# Reshaping a nanobody against acylphosphatase

The starting design was a 122-residue nanobody docked against strands, a helix and a loop of acylphosphatase from Vanessa tameamea. All structures and binding outcomes described here were computed, not measured.

Target sequence: MLLLLTTINGSFKTYCSTATATMALRNIDFEAYGRVQGVFFRKYIKQQADMLQLKGWCRNTSRGTVEGQMQGPSYNLEKMSNCLVNPANPRVLIEKVEFKNDKHITEYTFSNFDIRRDD

Starting nanobody: QVQLVESGGGLVQAGGSLRLSCAASGLGGELLMMGWFRQAPGKEREFVAAISTSGSTKYADSVKGRFTISRDNSKNTQYLQMNSLKPEDTAVYYCAALLKERRGGITLEYYWGQGTQVTVSS

In silico complex, binder last:
Amino acid sequence: MLLLLTTINGSFKTYCSTATATMALRNIDFEAYGRVQGVFFRKYIKQQADMLQLKGWCRNTSRGTVEGQMQGPSYNLEKMSNCLVNPANPRVLIEKVEFKNDKHITEYTFSNFDIRRDD
Amino acid sequence: QVQLVESGGGLVQAGGSLRLSCAASGLGGELLMMGWFRQAPGKEREFVAAISTSGSTKYADSVKGRFTISRDNSKNTQYLQMNSLKPEDTAVYYCAALLKERRGGITLEYYWGQGTQVTVSS
Repeated sequence: MLLLLTTINGSFKTYCSTATATMALRNIDFEAYGRVQGVFFRKYIKQQADMLQLKGWCRNTSRGTVEGQMQGPSYNLEKMSNCLVNPANPRVLIEKVEFKNDKHITEYTFSNFDIRRDD
Repeated sequence: QVQLVESGGGLVQAGGSLRLSCAASGLGGELLMMGWFRQAPGKEREFVAAISTSGSTKYADSVKGRFTISRDNSKNTQYLQMNSLKPEDTAVYYCAALLKERRGGITLEYYWGQGTQVTVSS
């Protein structure tokens, strides 16, 4: 068995760094405007969030929008943001999506991604 | 101030071709994507085609294989080549641009041109 048992003085240090990438978690709130209610947009959001292993929620608002909160690694949140503005469902028409409260978090505060009751 | 200027619409016989173009100027944010939507009389505006700044494309099923979207690498200009046109393609075609803007938070917003009429006669 070859171990790092050679403790003899070497001129070079070889660092074998196995960088365990701990993905930084973020929390982002969003609100989508346009033809977004009554077109299965929340169902689409949940399906995409589940595929991207994002946690949080979304719901219809009395303003005619869909709002929510999503948590996960930055890469997956960027993919989800693209899903929000380019939905596969042709009945959905996005005018804009606002993102707020973008912050680093140390742990998830939701266990799933759920569709909530209308506000 | 964002401006989108369309050109290339008109009247054409079924089976014919048209090329639409759209130039964007006055961008107040990062351009992510350009594309086309259309609206026929009495119908809602619907997606037609889009191209990202990386060159990725998407098409509505109704136009796939007949329409091709492209962009000028050196300018914020995109083109829609429309082949094998059908009467059901008759609509006002709107240029769209998706911008990423920073105003405290981030907003992804679509901007629209004034539209160009495409009429396909049988």

Residues are numbered sequentially along each chain, not by an antibody scheme.

The nanobody's CDR3 loop ran alongside a target strand, with I106, L108 and Y110 making backbone hydrogen bonds to target F99, V97 and E95, respectively. Binder L98 and L108 rested against target V85, while binder M33 and Y110 met target N86. From the framework, F37 touched target L93, and E44 formed a salt bridge with target R35.

Each variant was built on the baseline, the best design up to that point, and compared with it. All changes were in the binder.

## G to L at position 105, T to S at position 107

In CDR3, G105 grazed target F99, and T107 lay against target K96. The short version for this pair: likely much worse binding. No reliable pose emerged, and neither change could be blamed alone.

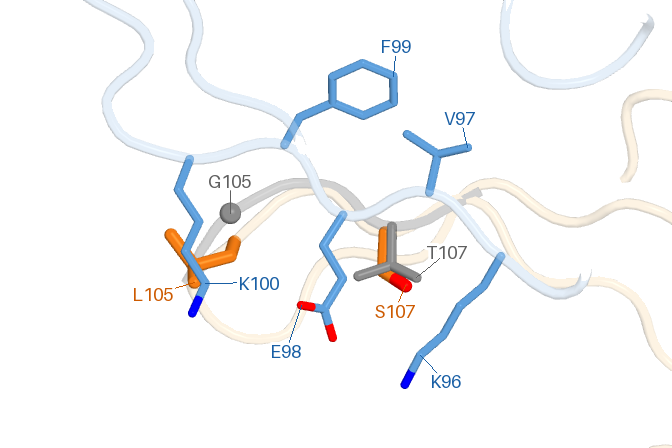
Changes G105L and T107S overlaid on the earlier pose, with old side chains gray, new ones orange, and target K96, V97, E98, F99 and K100 blue. These views use one predicted model apiece and draw its polar contacts as dashes; the text counts only contacts that most of the models share.

## G to V at position 105, I to A at position 106

G105 only brushed target F99, whereas I106 both packed against it and bonded to its backbone. In predicted binding, this was a large step backward. V105 reached target E98 and K100, but A106 kept only the backbone bond, and framework packing on target L93 and R35 was lost. Either added bulk at 105 or reduced bulk at 106 may have shifted the nanobody.

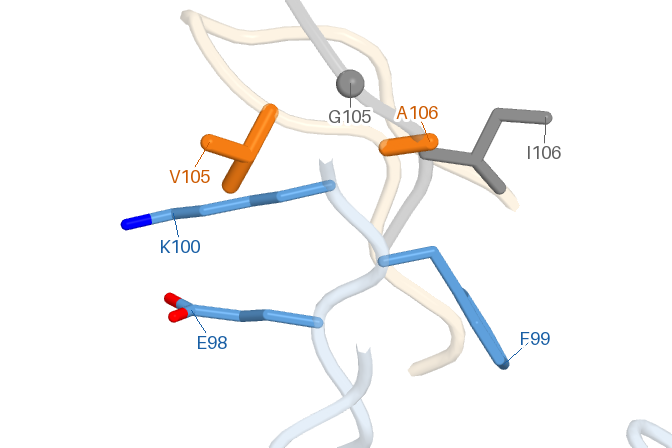
Changes G105V and I106A with target E98, F99 and K100.

## E to R at position 109

E109 in CDR3 rested on target K96. With arginine, the modelled complex seemed more tightly bound, and this variant became the baseline.

R109 still lay against K96, despite their shared positive charge. Binder T107 and Y110 gained packing on target E98 and V85, respectively, while F37 lost target L93. The loop may have settled better, since the local charges did not explain the gain.

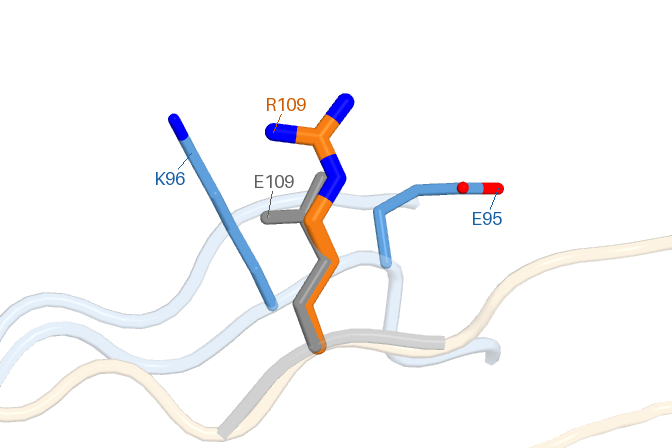
Change E109R with target E95 and K96.

## L to G at position 98

L98 in CDR3 now made only light contact with target V85. Predicted affinity worsened sharply with glycine, and the variant could not be placed confidently. So light a contact hardly explained the loss; leucine may also have supported the loop's shape.

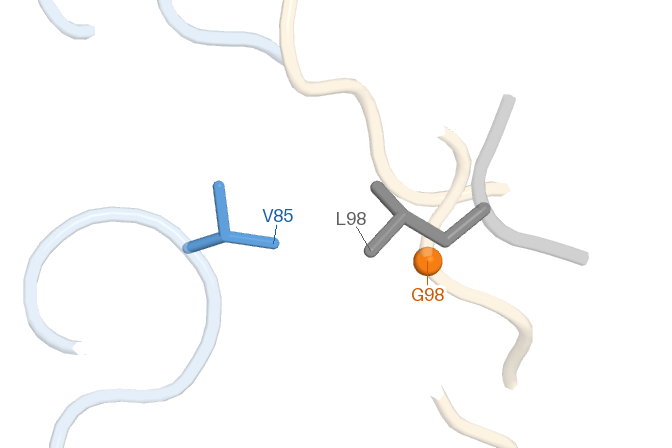
Change L98G with target V85.

## R to Q at position 109

R109 sat against the like-charged target K96. Glutamine was predicted to be roughly affinity-neutral, so arginine stayed. Q109 kept the packing and hydrogen-bonded to the backbone of target E95. That bond may merely have replaced one with water.

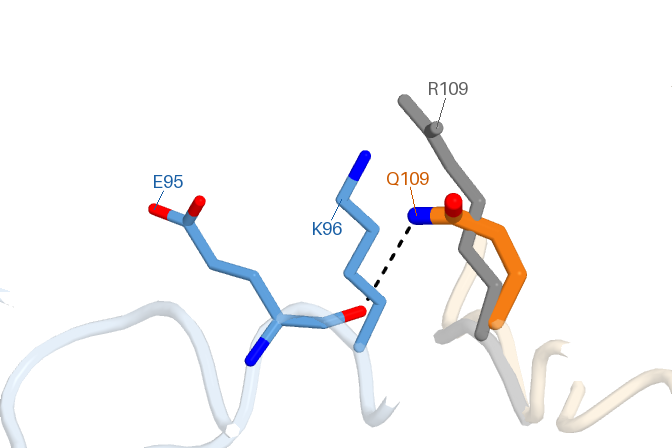
Change R109Q with target E95 and K96.

## L to N at position 108

L108 in CDR3 nestled against target V85 and F99 while pairing backbones with target V97. The variant's predicted engagement faded greatly, and no dependable pose remained. Asparagine's polar amide probably suited this hydrophobic patch poorly.

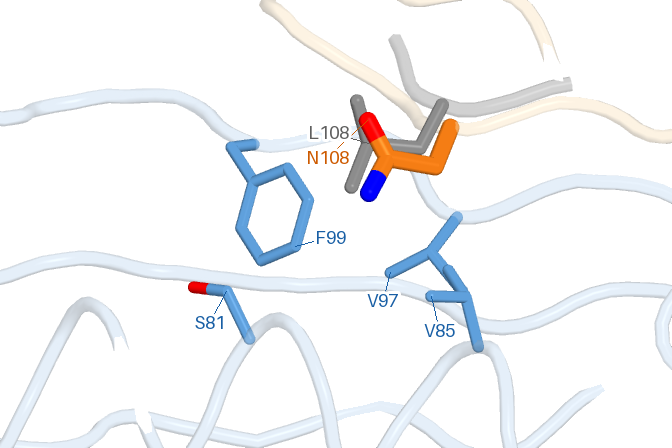
Change L108N overlaid on the earlier pose, with target S81, V85, V97 and F99.

## T to E at position 107

T107 touched target K96 and E98. In short, glutamate was predicted to bind worse. E107 formed a salt bridge with K96 but also pressed against the negative E98, and binder W112 lost contact with target L93. Repulsion may have outweighed the new attraction.

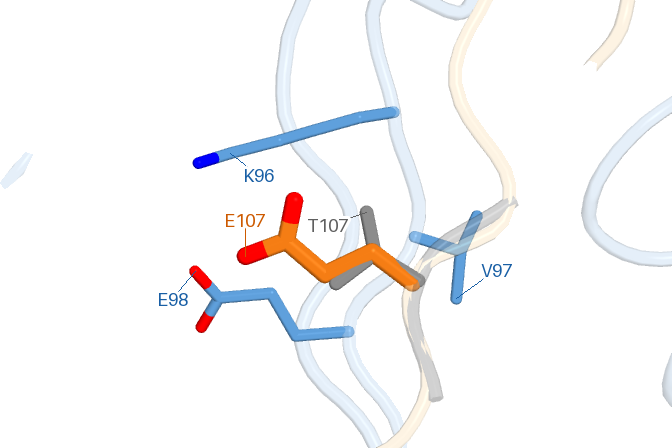
Change T107E with target K96, V97 and E98.

## L to T at position 108, Y to L at position 110

L108 covered target V85 and F99. Y110 packed against target V85 and I94 and hydrogen-bonded to target V85, N86 and E95. In computed binding, the pair fell far behind the baseline, with no trustworthy pose. Threonine offers less hydrophobic surface and leucine lacks tyrosine's hydroxyl, so either could have contributed.

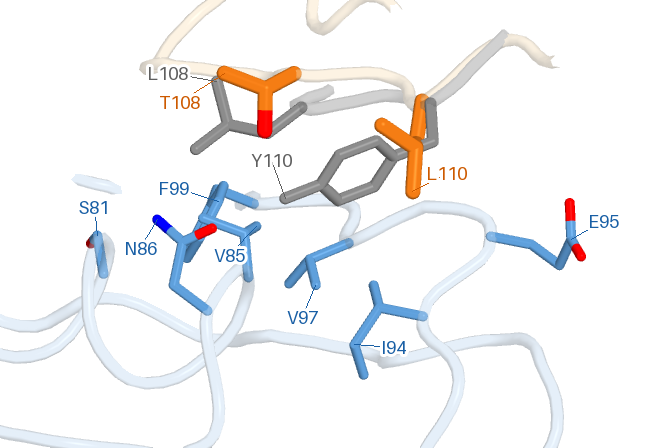
Changes L108T and Y110L overlaid on the earlier pose, with target S81, V85, N86, I94, E95, V97 and F99.

## M to Q at position 33

M33 in CDR1 only skimmed target N86 in the baseline. With glutamine, the modelled complex appeared more tightly bound, and the change was carried forward alongside R109.

Q33 hydrogen-bonded to N86, binder F37 regained target L93, and binder R45 gained a backbone hydrogen bond to target R35. An amide, able to donate and accept hydrogen bonds, probably matched asparagine better than methionine had.

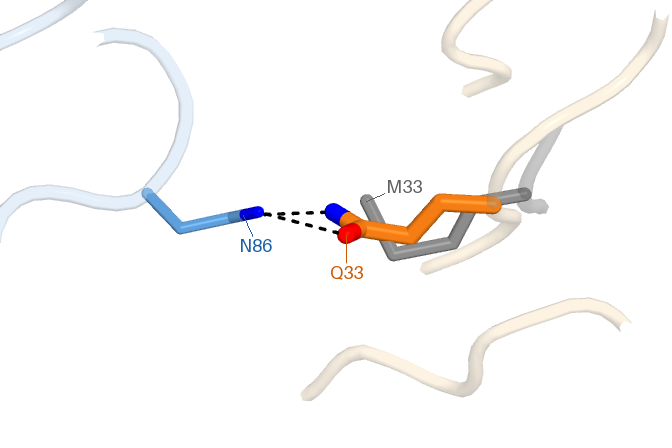
Change M33Q with target N86.

## Y to V at position 110

Y110 linked target V85, N86, I94 and E95. Computed affinity dropped steeply with valine. V110 kept the backbone bond to E95 and packed against it, but lost the other partners, probably because it was too short and had no hydroxyl.

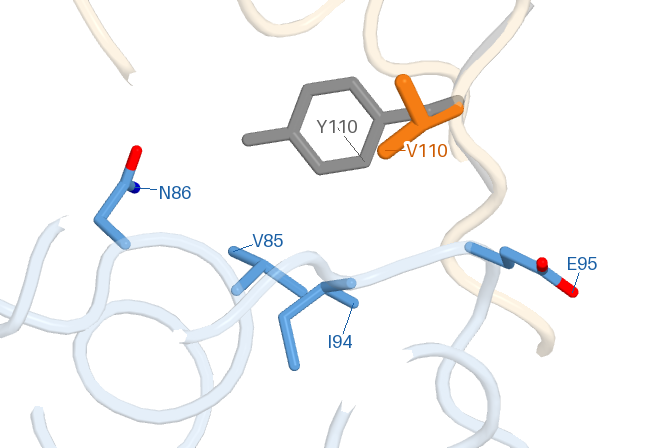
Change Y110V with target V85, N86, I94 and E95.

## R to Q at position 109, with Q33 present

R109 still leaned on target K96. The change again came out as affinity-neutral in the prediction and was not kept. Q109 touched K96 and bonded to the backbone of target E95 as before, suggesting that positive charge was unnecessary here.

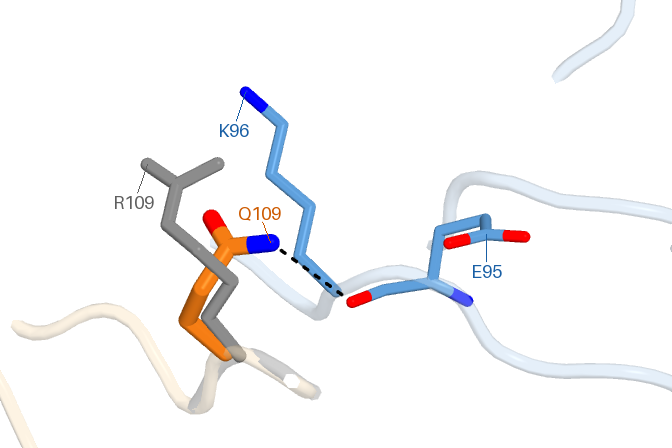
Change R109Q with target E95 and K96.

## G to T at position 28

G28 in CDR1 had no lasting contact with the target. Predicted engagement remained about steady, and the baseline stood. T28 found no partner either, probably lying too far from the interface.

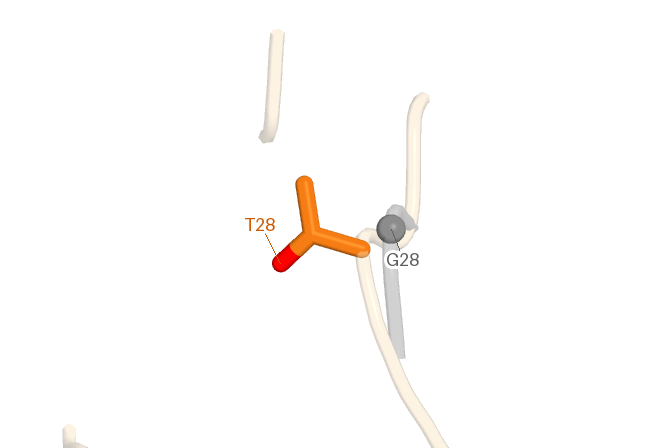
Change G28T, with no target residue near enough to draw.

## T to I at position 53

T53 in CDR2 also lacked a consistent target contact. The prediction in brief: likely no change in binding, so threonine stayed. I53 remained clear of the target, apparently leaving its hydrophobic surface unused.

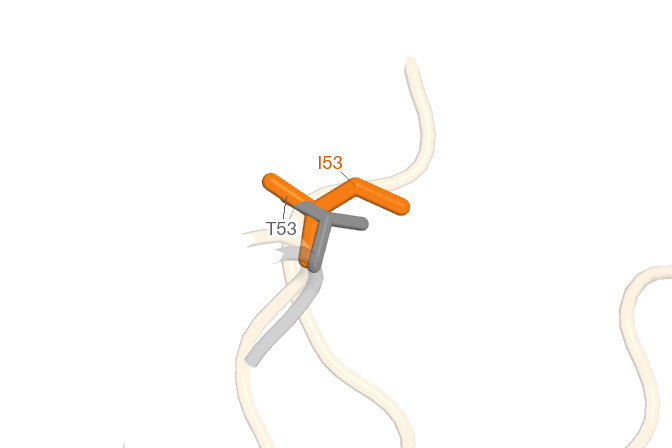
Change T53I, with no target residue close enough to show.

## T to P at position 107

T107 rested against target K96. For predicted binding, proline was a major step backward, and the pose became uncertain. Its ring restricts the backbone and may have disrupted the strand pairing on either side.

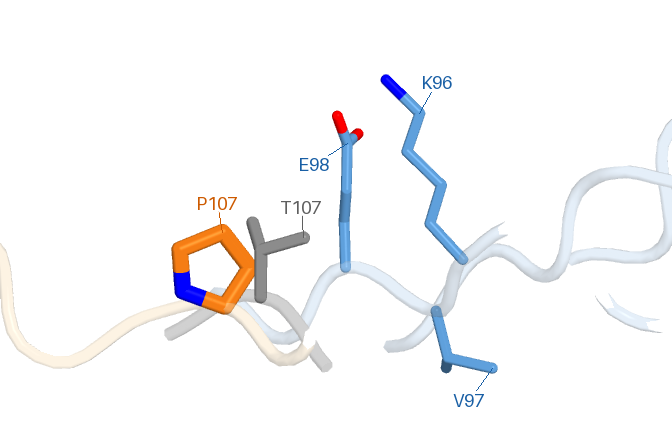
Change T107P overlaid on the earlier pose, with target K96, V97 and E98.

## K to R at position 58, L to M at position 108

K58 in CDR2 hydrogen-bonded to the backbone of target N86, and L108 lay on target V85 and F99. With both changes, the modelled complex seemed more tightly bound, and both were kept.

R58 hydrogen-bonded to N86 and packed against it, while M108 preserved leucine's contacts, including the backbone bond to target V97. Arginine's broad tip or methionine's flexibility may have improved the fit, but neither was tested alone.

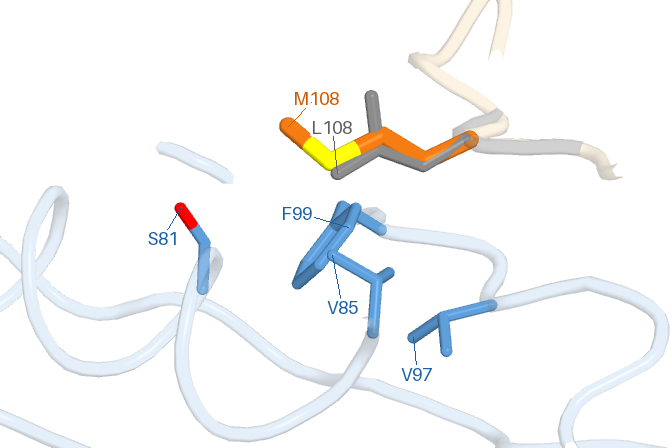
Change L108M with target S81, V85, V97 and F99.

## R to W at position 109

R109 remained against target K96. Predicted affinity worsened with tryptophan, so arginine was retained. W109 still touched K96, but binder Y110 lost its packing on target V85. The rigid ring may have displaced the loop where flexible arginine and glutamine had not.

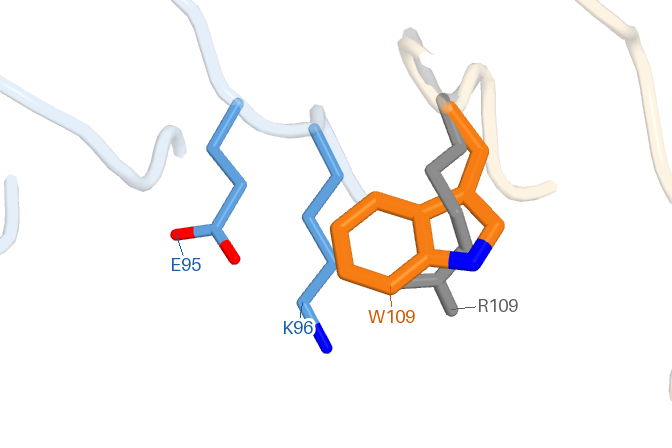
Change R109W with target E95 and K96.

## The resulting design

The best design combined M to Q at position 33, K to R at position 58, L to M at position 108 and E to R at position 109. It was predicted to bind far better than the start, with a confidently modelled interface.

Final nanobody: QVQLVESGGGLVQAGGSLRLSCAASGLGGELLQMGWFRQAPGKEREFVAAISTSGSTRYADSVKGRFTISRDNSKNTQYLQMNSLKPEDTAVYYCAALLKERRGGITMRYYWGQGTQVTVSS

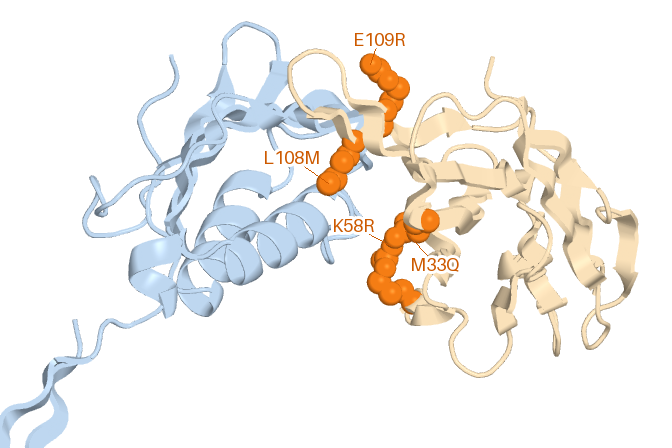
The whole final complex, with the target pale blue, the binder pale orange and the changed side chains as orange spheres.

## What this target wants from a binder

The predictions favored a CDR3 that paired backbones with the target strand through binder positions 106, 108 and 110. They preferred a sizeable hydrophobic side chain at 108, against target V85 and F99, and tyrosine at 110 to reach target V85, N86 and I94. Binder I106 covered target F99, and binder L98 mattered more than its modest contact suggested.

Around this core, the favored design offered target N86 hydrogen-bonding partners in Q33 and R58, though the latter was only tested with M108. Framework F37 and W112 covered target L93, while framework E44 and R45 held target R35. At binder position 109, arginine or glutamine was preferred over glutamate or tryptophan.

The predictions argued against glycine at binder position 98, glutamate or proline at 107, asparagine at 108 and valine at 110. Enlarging G105 and shortening I106 also looked risky, although these were tried only in double changes.